Side-chain swaps in a minibinder against a carboxymuconolactone decarboxylase-like protein

The target was a carboxymuconolactone decarboxylase-like domain-containing protein.

Target sequence: MNKDTPADLTKEARAYLNKIEQTRGYTLDMHRIMAAADFEWLTEYNKFIEATYTGQRNLDRKTKELLQVVVETALRADVEQIQEHIRLAIHEGATPTEVLEAMETVIAPMGALAFRRGLQAWATEMGIDT

Starting binder sequence: SRDNEKDPFTGLTWAEQRRADRIELRQIIRELQRAIAALQAAGPTPENIRKIEELRAAIRHLRRIVRALS

Backbone model:
């Protein structure tokens, strides 16, 4: 699959992606794709994301990233997507054990198979081959 | 008892769900034990020791869950 190149973006969209990366430390493929395909939608979507997930609210960033680990584990997201949120949770101060405990909450409603996917992401983030 | 009541989403009774989860968790524990063995065979570098400690902690947590599902 070809990835977007900077040459396909307007100057405004490129500057916006640079700001996202400076603020968050990363950009996702979806950000780059939508910056080219529908920039106005991306700016509104990013406002929603910042209001919900990265802005200063009552729940701290660590707690929100742990919730994302749980939600993505329950959804059986790709291991790499779950791993991204594990990495972010640890960056925000979660311990590997706290991440494990968060993922354990998935077992009762979703079964141990969903938890296995999260554990694979956890092991990968720890540098452990399973 | 409620153990025989079927979950309309999965079609499994609570007892069947607990049994399936115990089986899966025990398999996961065996996989983590094999990962520990591989790290031990690779040698006691500080990184390998750290990884083994994290895996042992994970196994302890999973064993607690298996007991709770019994």
């Amino acid at each position: 699959m070809n990835k977007d190149t900077p040459a396909d973006l307007t100057k405004e969209a490129r500057a916006y992606l640079n700001k996202i990366e400076q603020t968050r430390g990363y950009t996702l493929d979806m950000h780059r794709i939508m910056a080219a395909a529908d920039f106005e939608w991306l700016t509104e979507y990013n406002k929603f994301i910042e209001a919900t997930y990265t802005g200063q609210r009552n729940l701290d960033r660590k707690t929100k990233e742990l919730l994302q680990v749980v939600v993505e584990t329950a959804l059986r997201a790709d291991v790499e997507q779950i791993q991204e949120h594990i990495r972010l949770a640890i960056h925000e101060g979660a311990t590997p054990t706290e991440v494990l405990e968060a993922m354990e909450t998935v077992i009762a409603p979703m079964g141990a198979l969903a938890f296995r996917r999260g554990l694979q992401a956890w092991a990968t983030e720890m540098g452990i081959d399973t | 008892s409620r153990d025989n009541e079927k979950d309309p989403f999965t079609g499994l009774t609570w007892a069947e769900q607990r049994r399936a989860d115990r089986i899966e968790l025990r398999q996961i524990i065996r996989e983590l034990q094999r990962a520990i063995a591989a790290l031990q065979a690779a040698g006691p570098t500080p990184e390998n020791i750290r990884k083994i400690e994290e895996l042992r902690a994970a196994i302890r947590h999973l064993r607690r869950i298996v007991r709770a599902l019994s």

Every structure and outcome here reflects a computed prediction of the interface, and none was measured in a laboratory.

1. Assuming the binder acquired E24W, the complex was predicted to be less stable. In the parent sequence, Glu24 on the binder's first helix lay against the target's Ala112 and Leu113 and formed a salt bridge with its Arg116. The mutant could not be placed reliably, perhaps because a bulky, neutral ring had replaced that charge partner. Glu24 was kept.

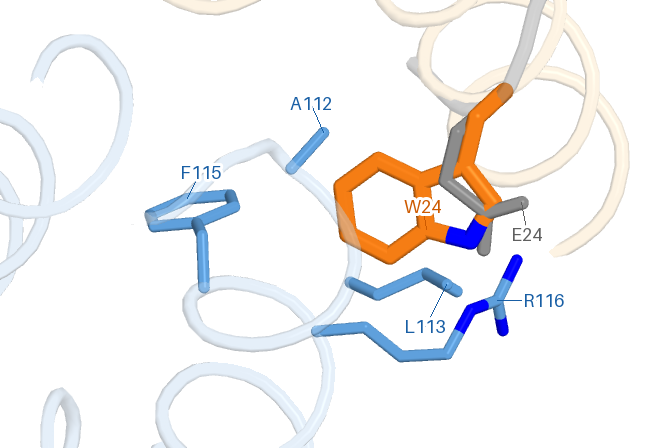
E24W laid onto the parent's pose, with the old side chain in gray, the new one in orange, and target residues Ala112, Leu113, Phe115 and Arg116 in blue. Dashes in these pictures mark polar contacts in a single prediction; the text follows the consensus of the predictions, so the two can differ.

2. For binding to the target, I65H was predicted to be about neutral. Ile65, on the binder's second helix, rested against the target's Glu104 and Ile107. Histidine gained a hydrogen bond to Glu104 but gave up Ile107, and binder Leu25 lost touch with target Phe115. The polar gain may have offset the nonpolar losses, and the parent sequence stayed unchanged.

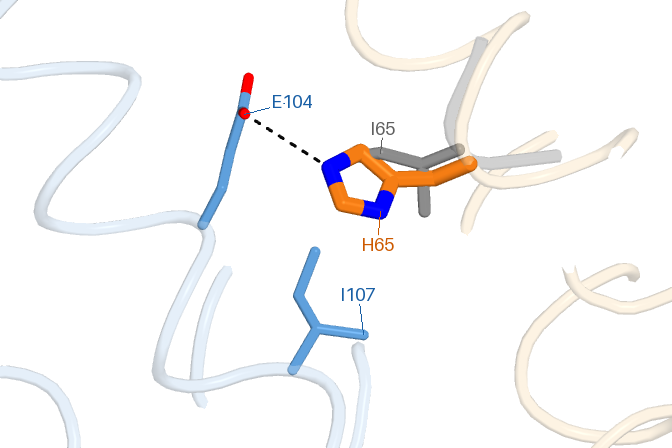
I65H with target residues Glu104 and Ile107.

3. D21G left the design a weaker binder in the prediction. Asp21, on the first helix, had sat against the target's Gly111 and Ala112 and hydrogen-bonded to the Ala112 backbone. No dependable binding mode emerged for the mutant. Glycine has no side chain and tends to loosen helices, and either could explain the decline. Asp21 stayed.

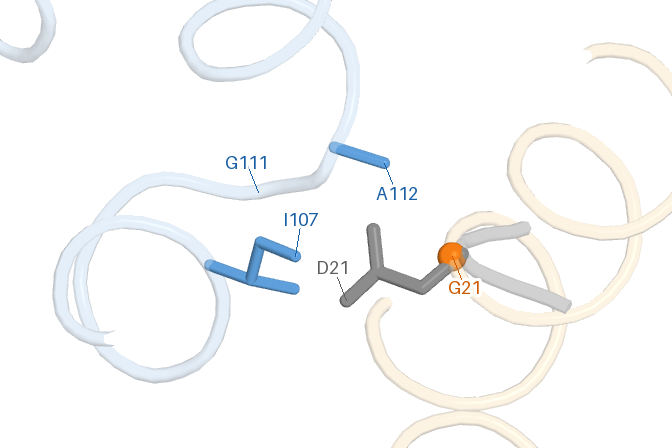
D21G with target residues Ile107, Gly111 and Ala112.

4. With E54K in the binder, the complex was expected to be about as stable as before. Glu54, on the second helix, had leaned on the target's Pro96. The mutant's placement was uncertain, so its contacts could not explain why reversing the charge mattered so little. The swap was not carried forward.

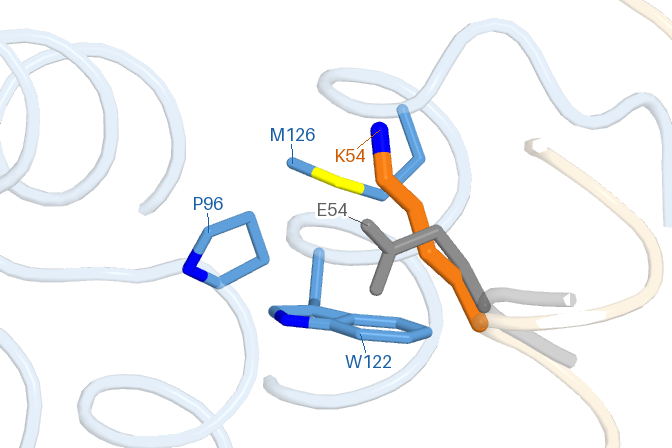
E54K with target residues Pro96, Trp122 and Met126.

5. For predicted binding, E31A/L32I was detrimental. On the binder's first helix, Glu31 had formed a salt bridge with target Arg116, while Leu32 had met target Leu119. Alanine removed the charge, isoleucine moved a branch closer to the backbone, and the resulting complex was poorly defined. Because the swaps came together, neither could be blamed alone, and both were dropped.

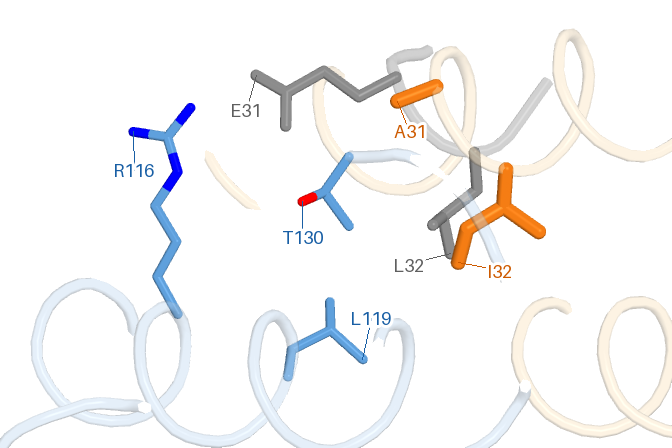
E31A/L32I with target residues Arg116, Leu119 and Thr130.

6. L32V made the design a weaker predicted binder, with no trustworthy position on the target. Valine is shorter than leucine and less suited to a helix, so it may have failed to reach target Leu119 or unsettled the binder's first helix. Staying hydrophobic was evidently not enough, and the parent sequence retained Leu32.

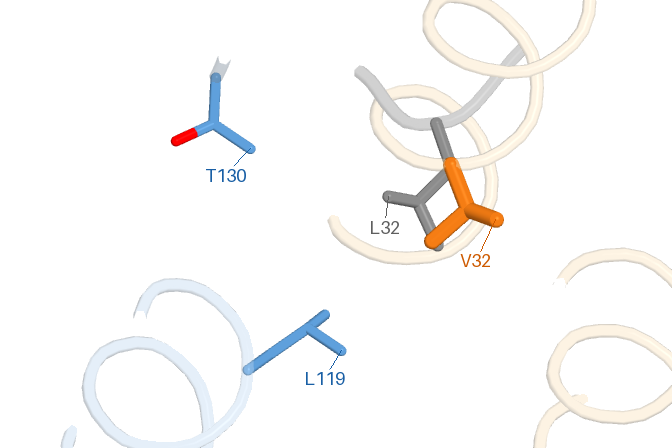
L32V with target residues Leu119 and Thr130.

7. Once the binder acquired L55A, the complex was predicted to be more stable. Leu55, on the second helix, had pressed against Ile128 in a target loop, which alanine only grazed. Binder His61 also lost its contact with target Leu100. These losses did not explain the gain, although a smaller side chain may have let the loop settle more comfortably. This mutant became the parent sequence.

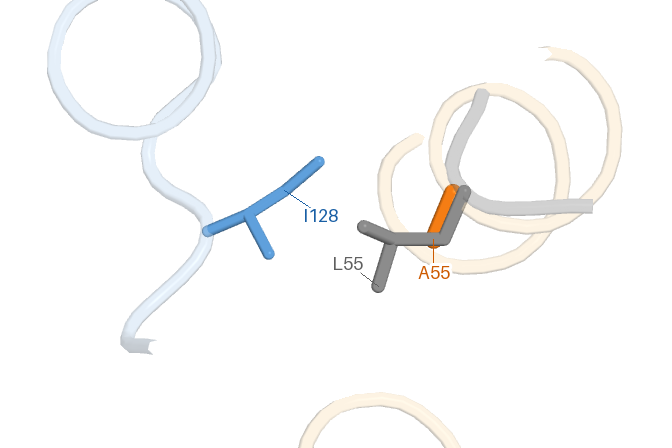
L55A with target residue Ile128.

8. For binding to the target, A35Q was computed to be strongly detrimental. The binder's Ala35 had only brushed the target's loop residues Ile128 and Asp129, and the mutant gave no reliable arrangement. A light contact need not mean spare room, and the longer, polar glutamine may have crowded the loop. Ala35 was retained.

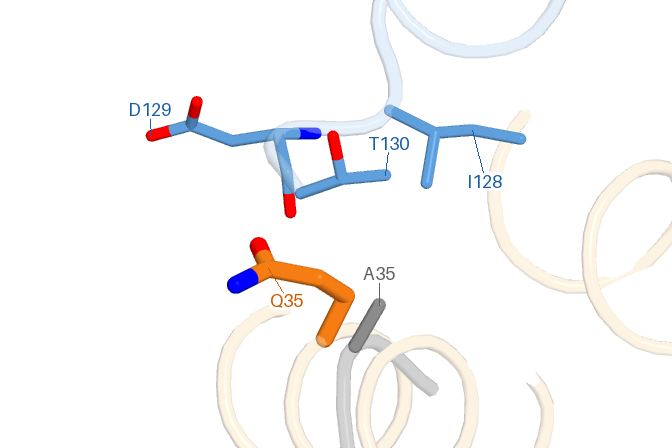
A35Q with target residues Ile128, Asp129 and Thr130.

9. K51Q left the design an about equally good binder in the model. Lys51, on the second helix, lay along the target's Gly127 and Ile128 and hydrogen-bonded to the Gly127 backbone. Glutamine preserved these contacts and added a hydrogen bond to the backbone of target Met126. A neutral donor thus seemed able to replace the charged one, but the extra bond brought no clear benefit, and Lys51 remained.

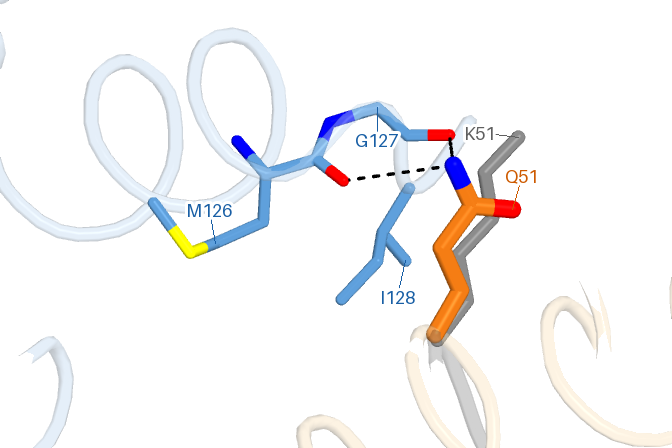
K51Q with target residues Met126, Gly127 and Ile128.

10. Assuming the binder took on A58W, the complex was expected to be far less stable. Ala58, on the second helix, had nestled against the target's Trp122. The mutant could not be positioned with any certainty, plausibly because a space suited to a methyl group could not hold an indole ring. The swap was discarded.

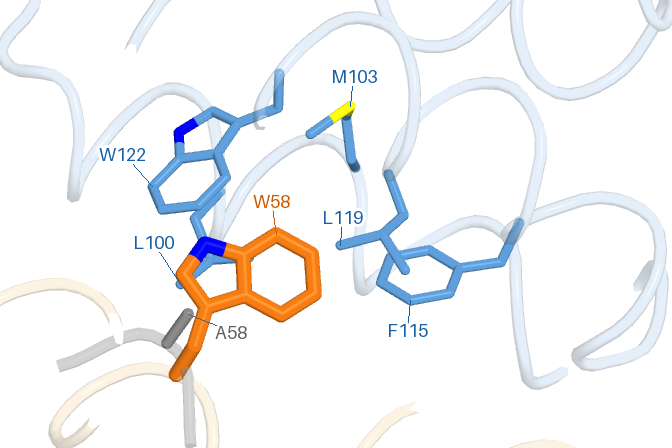
A58W with target residues Leu100, Met103, Phe115, Leu119 and Trp122.

11. For modelled binding, I28Q was roughly neutral. Ile28, on the first helix, contacted the target's Phe115, Arg116 and Leu119. Glutamine reached the same residues and also hydrogen-bonded to the backbone of target Ala112. That bond may have repaid the cost of putting an amide in partly nonpolar surroundings. The parent sequence kept Ile28.

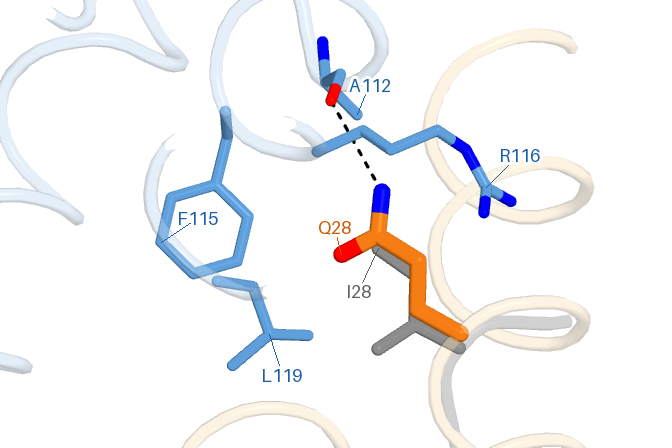
I28Q with target residues Ala112, Phe115, Arg116 and Leu119.

12. D21T/K51W left the design a much weaker predicted binder. Both original residues had hydrogen-bonded to the target's backbone, binder Asp21 at Ala112 and binder Lys51 at Gly127. The mutant had no well-defined binding mode. Disturbing an anchor on each helix at once could account for this, but the share of each swap was unknown. Neither was kept.

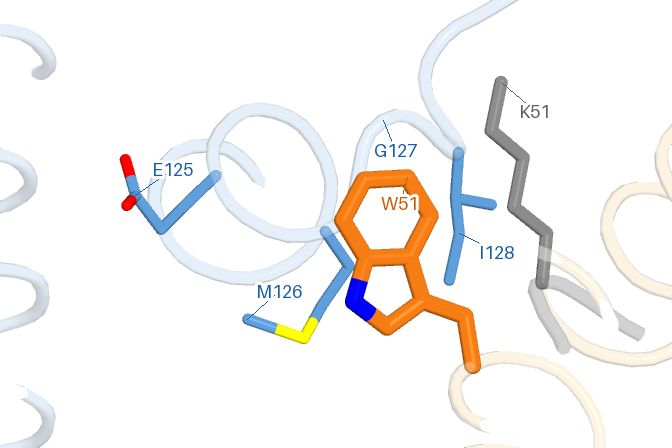
K51W with target residues Glu125, Met126, Gly127 and Ile128.

13. With E54Y in the binder, the modelled complex was more stable. In the parent sequence, Glu54 now touched the target's Pro96 and Trp122. Tyrosine kept both and extended to target Met126, while binder His61 recovered its contact with target Leu100. An aromatic ring probably suited this largely nonpolar patch better than a charged group did. E54Y joined L55A in the parent sequence.

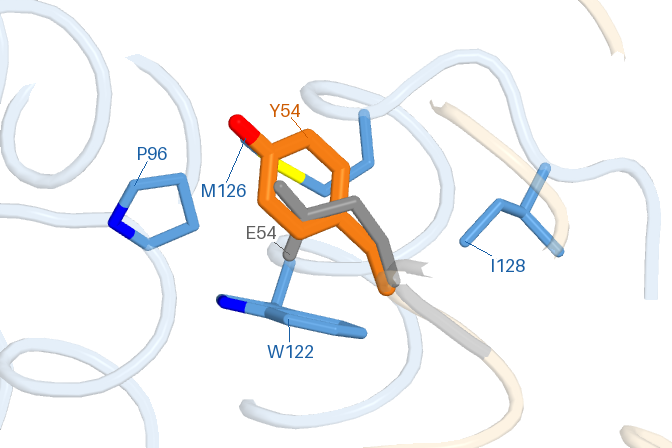
E54Y with target residues Pro96, Trp122, Met126 and Ile128.

14. For binding to the target, I28H was predicted to be about neutral. Histidine stayed against the target's Arg116 and Leu119 but lost Phe115. Binder Glu24 also stopped resting on Arg116, and binder Glu31 lost its salt bridge to it. The contacts did not explain why these losses cost so little, though the result suggested that this bridge was dispensable. Ile28 stayed.

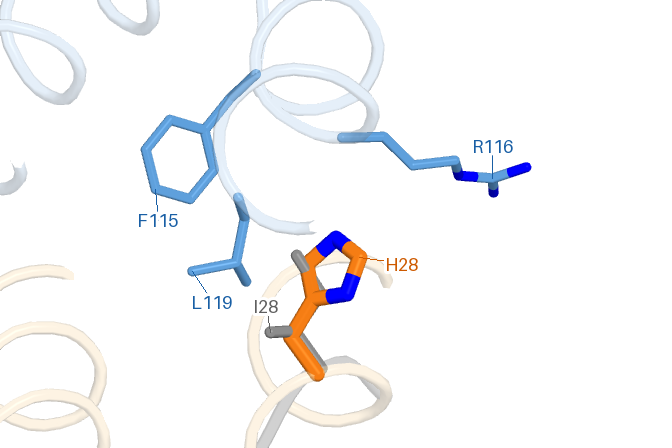
I28H with target residues Phe115, Arg116 and Leu119.

15. Y54W left the design about as good a binder as before, by prediction. Tryptophan held on to the target's Pro96 and Met126 but no longer met its Trp122. Covering Pro96 and Met126 may have been what mattered at this position, with nothing further to gain from a larger ring. The parent sequence kept Tyr54.

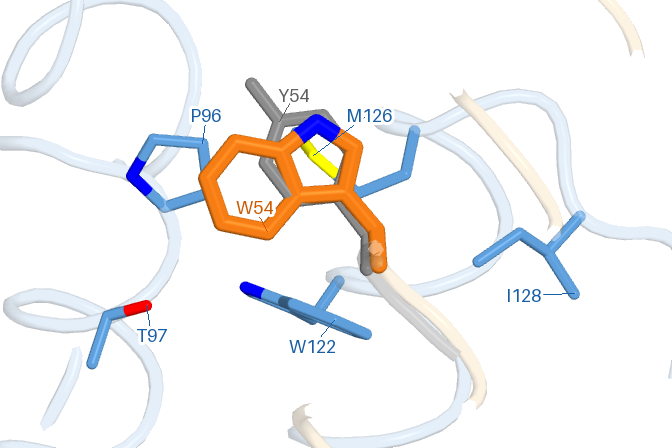
Y54W with target residues Pro96, Thr97, Trp122, Met126 and Ile128.

16. Assuming the binder acquired I65V, the complex was computed to be about as stable as before. The shorter valine only skimmed the target's Glu104 and Ile107, where isoleucine had made fuller contact, and binder His61 lost a hydrogen bond to Glu104. A snug fit at position 65 therefore appeared to contribute little. The swap was not adopted.

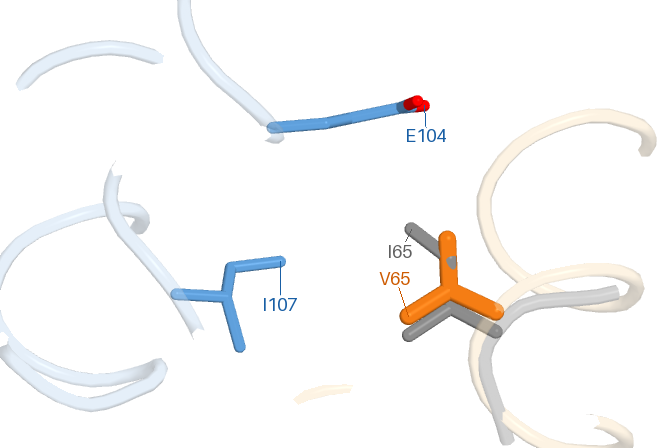
I65V with target residues Glu104 and Ile107.

17. For predicted binding, H61Y was detrimental. His61, on the second helix, lay against the target's Leu100 and Glu101 and hydrogen-bonded to its Glu104. Tyrosine still met Leu100 and Glu101 and added target Thr97, but its hydrogen bond went to Glu101 instead. Since I65V had shed the Glu104 bond without clear cost, a poorer fit of the longer ring may have mattered more than that bond alone. His61 was kept.

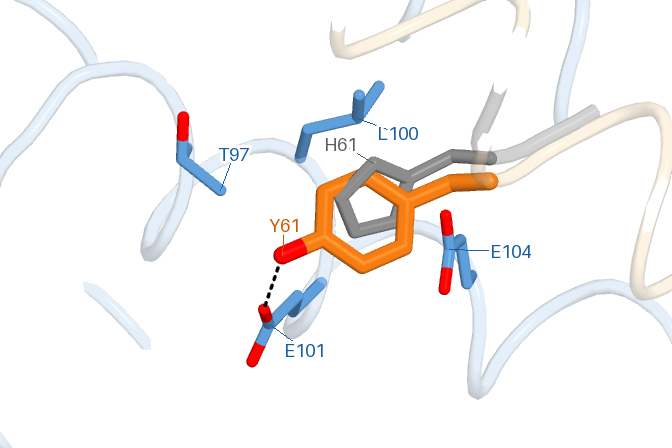
H61Y with target residues Thr97, Leu100, Glu101 and Glu104.

18. Y54L/A57T made the design a stronger predicted binder. On the second helix, Leu54 kept the target's Pro96 and Met126 while giving up Trp122. Thr57 lightly touched target Thr97, whereas Ala57 had lacked a consistent partner, and binder Lys51 regained contact with target Ile128. Leucine may have covered the nonpolar patch more neatly, but neither swap was tested alone, so the gain belonged to the pair. Both were carried forward.

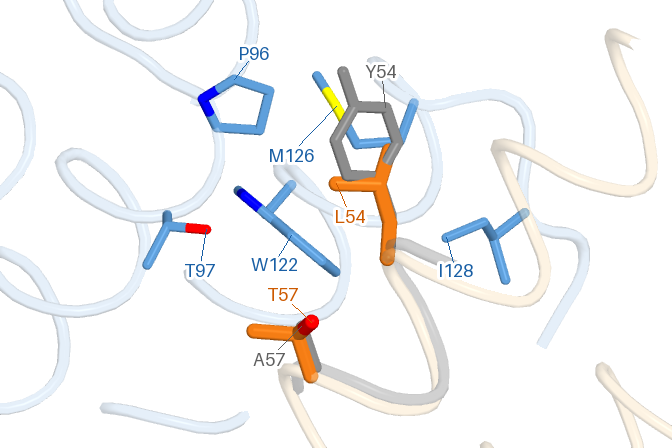
Y54L/A57T with target residues Pro96, Thr97, Trp122, Met126 and Ile128.

The best design overall differed from the start by E54L/L55A/A57T. It was predicted to bind far better than the starting design, and its interface was modelled with confidence.

Final binder sequence: SRDNEKDPFTGLTWAEQRRADRIELRQIIRELQRAIAALQAAGPTPENIRKIELARTAIRHLRRIVRALS

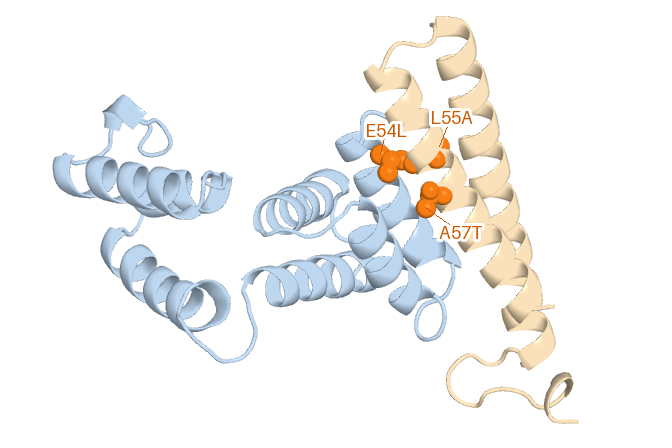
The whole final complex, with the target in pale blue, the binder in pale orange and the side chains of E54L/L55A/A57T as orange spheres.

Against this target, the predictions favored nonpolar contacts framed by polar anchors. On the binder's first helix, Asp21 bonded to the backbone of target Ala112, and Glu24 and Glu31 paired with target Arg116, with the better evidence for keeping Asp21 and Glu24. Binder Leu25, Ile28 and Leu62 gathered around target Phe115, although positions 25 and 62 were never varied. Leucine was preferred to valine at position 32, even though it was not among the final contacts.

On the second helix, the predictions favored a hydrogen-bond donor, lysine or glutamine, at position 51 for the backbone of target Gly127. Position 54 did best with an uncharged, hydrophobic side chain over target Pro96 and Met126, especially leucine accompanied by Thr57. Alanine was preferred at positions 55 and 58, and histidine over tyrosine at 61. Positions 28 and 65 accepted the alternatives tried without improving.

The clearest things to avoid were added bulk at binder Ala35 or Ala58 and replacing Asp21 and Lys51 together, which brought the largest predicted losses. Extra hydrogen bonds alone did not raise predicted binding, and matching each side chain to the available space appeared to count for more.